Shaping a minibinder for 6-carboxy-5,6,7,8-tetrahydropterin synthase

A surface of strands and loops, dotted with histidines and other polar groups, poses an awkward chemical problem: water already suits it, and a binder must compensate for the water it displaces. This site on 6-carboxy-5,6,7,8-tetrahydropterin synthase from Elusimicrobiota was such a surface. All structures and binding effects described here were computed, not measured.

Target sequence: MLLKLKRKFSSAHRLPDYDGECNNLHGHTWVVEFIIEGETKESGMVEDFKTLKPLLDSVLPDHKYLNDFVQNPTAENMVKYIYDNAAKLLTQRGLKLKQVELWENENASAIFQAY

Starting binder, 83 residues: NLLPDLGRITPEEAERRALDYLARAGADRVEEAARRLQNAIAVHLIERYGGEPESSFPPADQRVVSRVFRVLERARRRARAAQ

Modelled complex:
Amino acid sequence: MLLKLKRKFSSAHRLPDYDGECNNLHGHTWVVEFIIEGETKESGMVEDFKTLKPLLDSVLPDHKYLNDFVQNPTAENMVKYIYDNAAKLLTQRGLKLKQVELWENENASAIFQAY
Amino acid sequence: NLLPDLGRITPEEAERRALDYLARAGADRVEEAARRLQNAIAVHLIERYGGEPESSFPPADQRVVSRVFRVLERARRRARAAQ
């Protein structure tokens, strides 16, 4: 059985300017979607969403300066960072993280898959 | 305190306050102090201006942030090289 959860977080980051100057601090609200695999328990749930939401939120760099967590905080690098941390927590609960999708805006995302 | 004044002070004054802050932390705590100040500035700007889905902070704030972050990043690099 697969579950999908959508979360949001806001962060600030700096990326090198194309002309080589390290530049402005940007604020950004990210949308992240998690696809989680698990077995349906006798309760009829894989896991309670009220349990999963704060667990997933705990690995999101909300209200953080991203450059302290990822040297070059592109969507591609951020989605891998989020995947690695979320997978550790979910594995401890007997769940498998299949995919993370990180939306830079409504039109563009980066996806990291287990395989 | 640096955070309430970001858009109201010159980049030069902000740099001086950042250096004073690092000096008060002591040589053995410079990297952590710099990291904490950078994060506090980021949080302050996110809370004030948001980021939906993307936000550029005002130019006056950016000039101050650029000067302060340059000072703090330099101090962090020097601290790591001395370890």

Each design was made from the best one so far, the current lead, and only improvements were carried forward.

The first replacement, G51A, changed a binder loop glycine whose backbone hydrogen-bonded to target T29. With alanine there, the target was predicted to find the binder a tighter partner, and G51A was kept. Alanine preserved those bonds and settled against target G27 and H28, while binder E73 gained a salt bridge to target R14. The methyl group may have both filled space and steadied the loop.

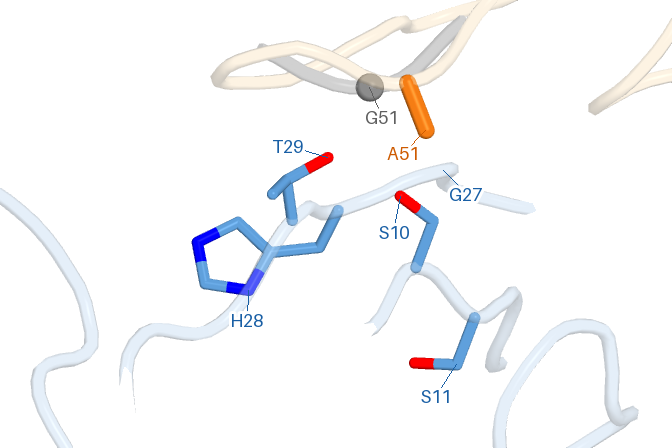
G51A near target G27, H28 and T29, with the old side chain gray, the new one orange and target residues blue. Dashes in these pictures mark polar contacts in a single prediction; the text counts only contacts that most of the models share.

S55F replaced a loop serine that shared a backbone hydrogen bond with target G27. Introduced into the current lead, it produced a gain in predicted binding and was retained. Phenylalanine kept the bond and lay against target G27 and H28, which binder A51 stopped touching. Binder L45 also reached target L25 and H26. The broad ring probably covered surface that serine could not.

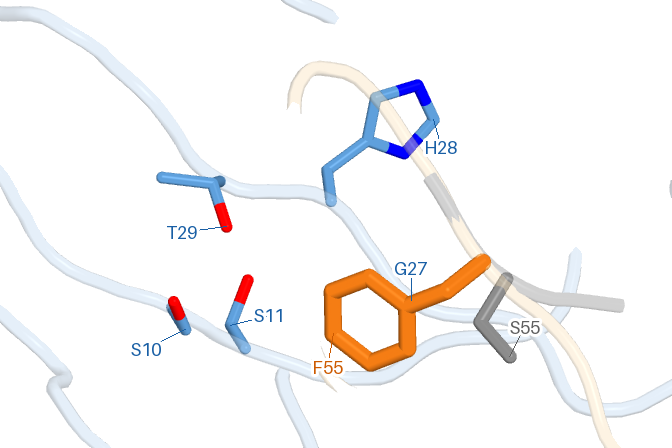
S55F beside target G27, H28 and T29.

N39Q and S66N came together, on separate helices. Binder N39 had hydrogen-bonded to the backbone of target Y65, and binder S66 to target N24. Carrying both replacements, the binder was expected to bind more readily, and it became the current lead. Its N66 kept the existing bond, while Q39 bonded to the backbones of target H63 and Y65 and touched K64. Glutamine's reach may have helped, but neither replacement was tested alone.

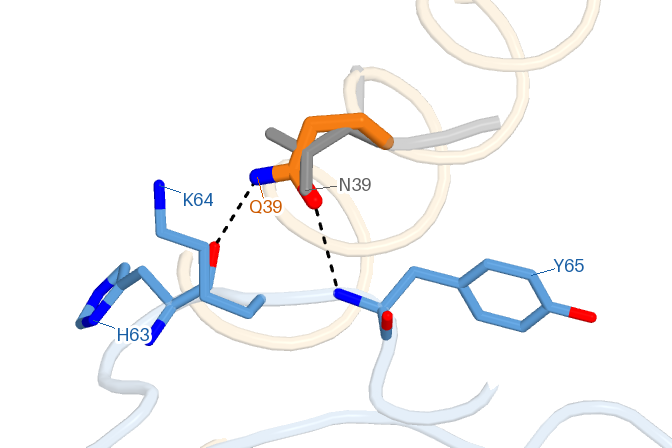
N39Q beside target H63, K64 and Y65.

I46A shortened a helical isoleucine that rested on target S10, S11 and H63. According to the model, it probably lowered affinity sharply. Alanine reached only target H63, suggesting that the packing against the two strand serines mattered.

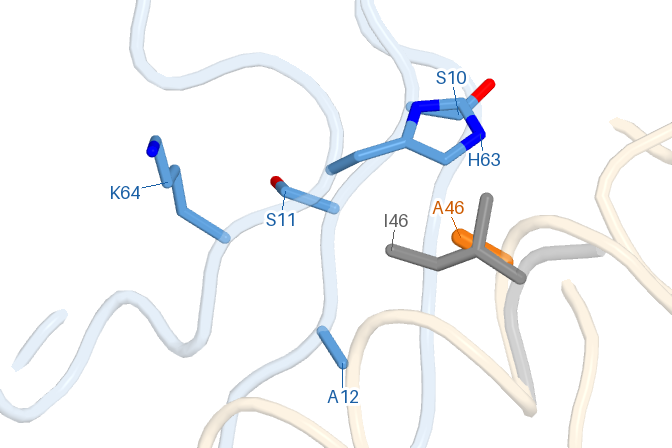
I46A near target S10, S11 and H63.

N66D put a negative charge on the binder side chain that hydrogen-bonded to target N24. Placed in the current lead, it left predicted binding about where it was and was not adopted. Aspartate still touched target N24 without the bond. Either that bond contributed little, or a restored one from binder A51 to target T29 compensated.

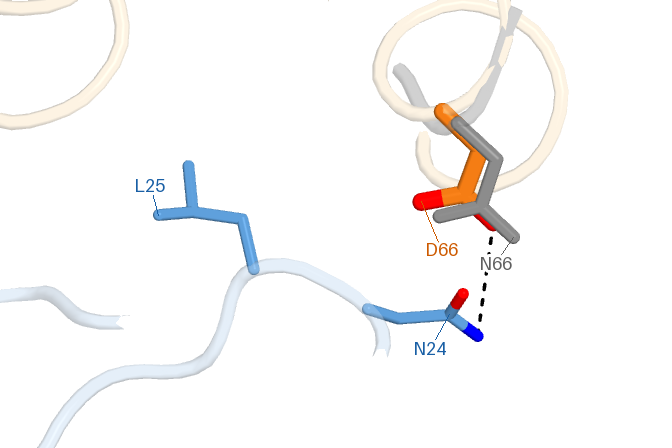
N66D beside target N24 and L25.

R76H replaced a helical arginine that formed a salt bridge with target D68. The affinity prediction showed a decline from the current lead. Histidine made no lasting target contact, probably because it was too short, and usually uncharged, to pair with the aspartate.

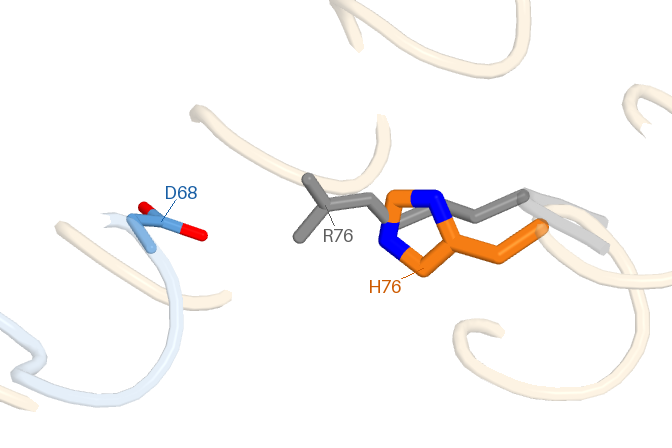
R76H near target D68.

I46L and G50T changed the isoleucine lying on target S10, S11 and H63 and a loop glycine that grazed target T29. With both built in, the binder was predicted to be a far looser partner. Leucine contacted target S11, A12 and H63, threonine met target S10, and binder Q39 lost its bond to target H63. Altered branching or lost loop flexibility could have disturbed the fit, but the pairing left the cause open.

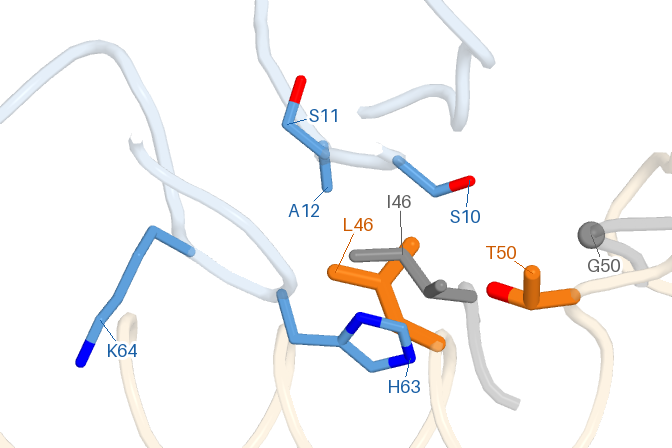
I46L and G50T near target S10, S11, A12 and H63.

R35Y exchanged a helical arginine that leaned on target D68. Introduced into the current lead, it produced a loss in computed binding. Tyrosine still touched that aspartate, and binder Q39 traded its bond to target H63 for one to D68. Losing a positive charge beside the acid was a plausible cost.

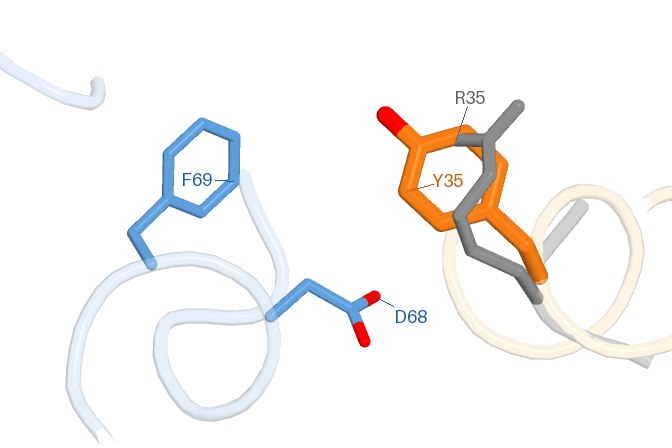
R35Y near the target's D68 and F69.

E54L replaced a loop glutamate that touched target H28 and hydrogen-bonded to target N105, close to the like charge of target E104. So modified, the binder was expected to bind much less readily. Leucine met target H26 and H28, but the bond disappeared, as did binder L45's contacts. Holding the loop through a polar bond apparently mattered more than relieving repulsion.

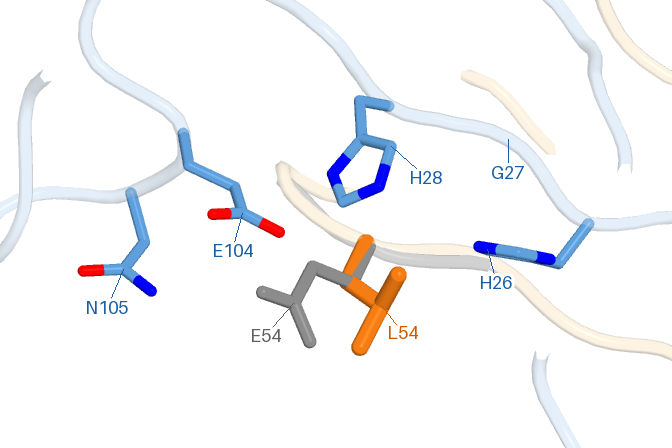
E54L among target H26, H28, E104 and N105.

F55T removed the binder ring covering target G27 and H28. In the model, it probably reduced affinity greatly. Threonine retained the backbone bond to target G27 without the packing, and binder L45 lost its contacts too. Binder A51 returned to target G27 and H28, but seemed a poor substitute for the ring.

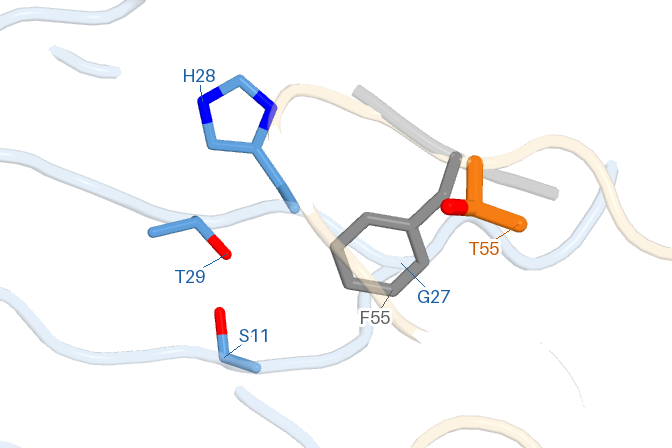
F55T beside target G27 and H28.

L45K swapped a helical leucine nestled against target L25 and H26 for lysine. In the current lead, it shifted predicted binding very unfavorably. Lysine found no stable contact, probably because its charged tip preferred water to the space against the target's leucine.

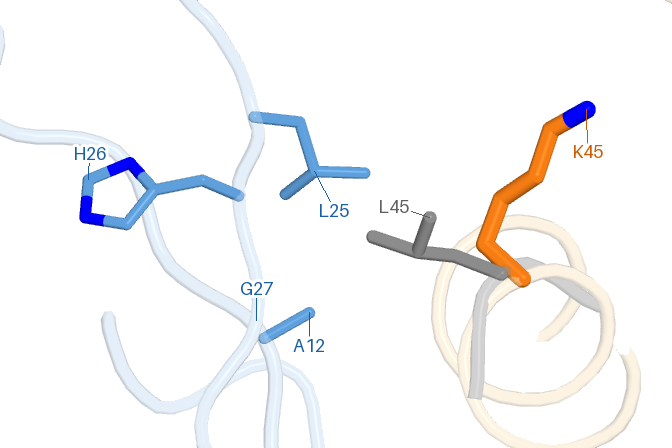
L45K near target L25 and H26.

F55V put a small, branched hydrocarbon in place of the ring on target G27 and H28. Computed affinity fell far below that of the current lead. Like threonine, valine held only the backbone bond, and binder L45 disengaged. Being nonpolar was apparently insufficient without phenylalanine's size and flat face.

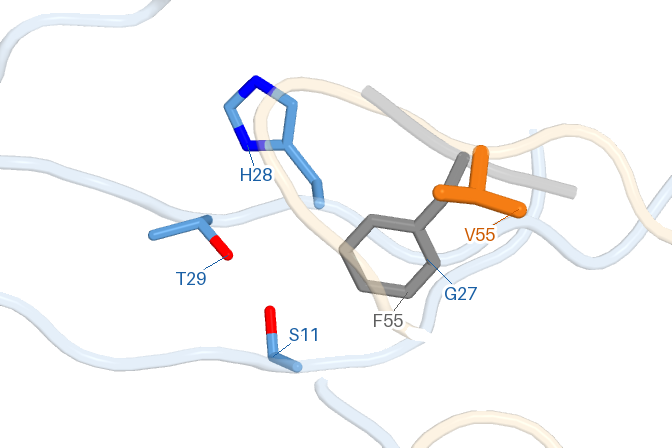
F55V beside target G27 and H28.

F55G stripped away the whole side chain that lay on target G27 and H28. The target was predicted to find this binder a much looser partner. Glycine made no persistent contact, and binder P53 lost its backbone bond to target T29. Extra flexibility, added to the missing ring, may have let the loop slip.

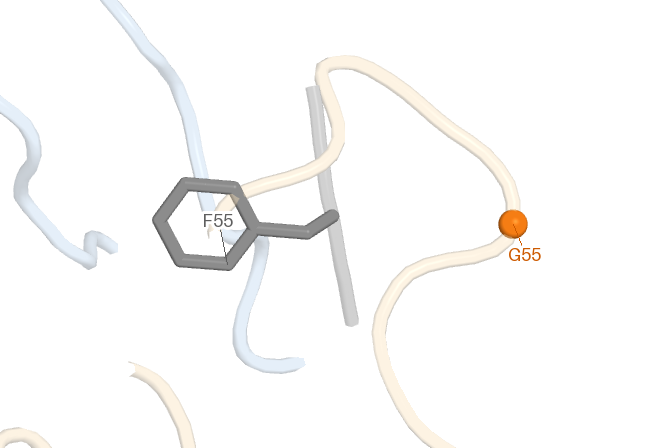
F55G, with the old binder laid onto the new pose and no target residue close enough to draw.

F69N replaced the binder's helical phenylalanine that spanned target R14, L25 and Y65. Brought into the current lead, it caused a loss in modelled binding. Asparagine only brushed target R14 and L25, and was probably too small and polar to fill the space among these side chains.

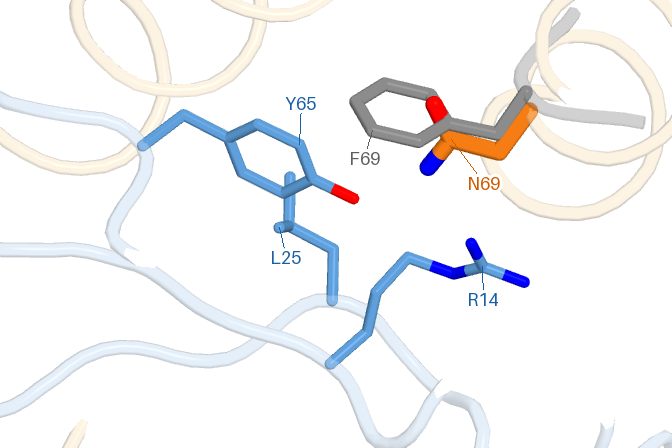
Binder replacement F69N near target R14, L25 and Y65.

R76E reversed the charge of the arginine paired with target D68. Bearing glutamate, the binder was predicted to bind less readily. The salt bridge gave way to two neighboring negative charges. Together with the histidine result, this suggested a need for a positive group within reach of the aspartate.

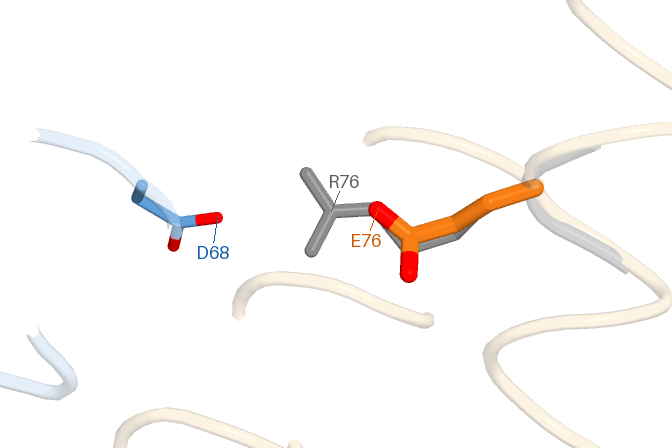
R76E near target D68.

L45A and F55R altered both the leucine on target L25 and H26 and the ring on target G27 and H28. By the model's estimate, the pair probably lowered affinity severely. Alanine had no steady partner, and arginine kept just the backbone bond. Two patches of packing vanished together, so either or both could have been responsible.

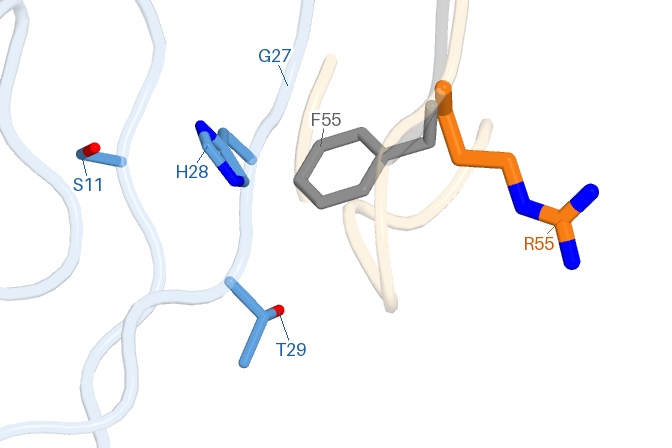
F55R beside target G27 and H28.

Q38E and A42G changed two residues a helical turn apart, both resting on target Y65. Placed in the current lead, they shifted predicted binding steeply downward. The binder could not be positioned reliably, so no contacts explained the result. A new charge or a helix loosened by glycine remained only possibilities.

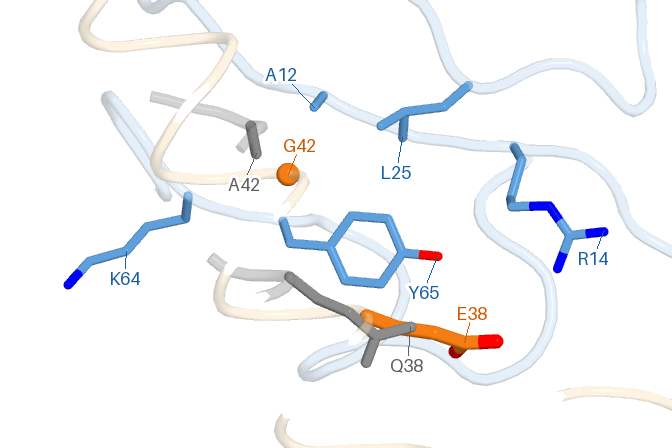
Q38E and A42G near target L25, K64 and Y65.

The best design overall carried G51A, S55F, N39Q and S66N. It was predicted to bind far better than the starting binder, with a confidently modelled interface.

Final sequence: NLLPDLGRITPEEAERRALDYLARAGADRVEEAARRLQQAIAVHLIERYGAEPEFSFPPADQRVVNRVFRVLERARRRARAAQ

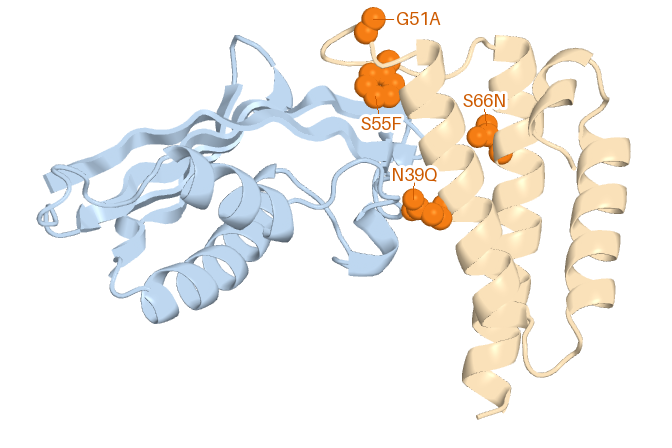
The final complex, with the target pale blue, the binder pale orange and side chains that differ from the start as orange spheres.

The predictions favored a binder loop that paired its backbone with target G27 and T29. Within that loop, they preferred alanine to glycine at 51, a glutamate at 54 that could bond to target N105, and a phenylalanine at 55 covering target G27 and H28. On the binder's helices, they favored well-fitted nonpolar side chains: L45 against target L25 and H26, I46 against target S10, S11 and H63, and F69 among target R14, L25 and Y65.

Around that packing, the preferred binder had arginines at 35 and 76 facing target D68, a glutamine at 39 reaching the target backbone, and Q38 and A42 against target Y65, while its position 66 tolerated asparagine or aspartate. The predictions argued against shrinking the nonpolar anchors, putting lysine at 45, removing positive charge near target D68, or trading the hydrogen bond at 54 for a hydrocarbon.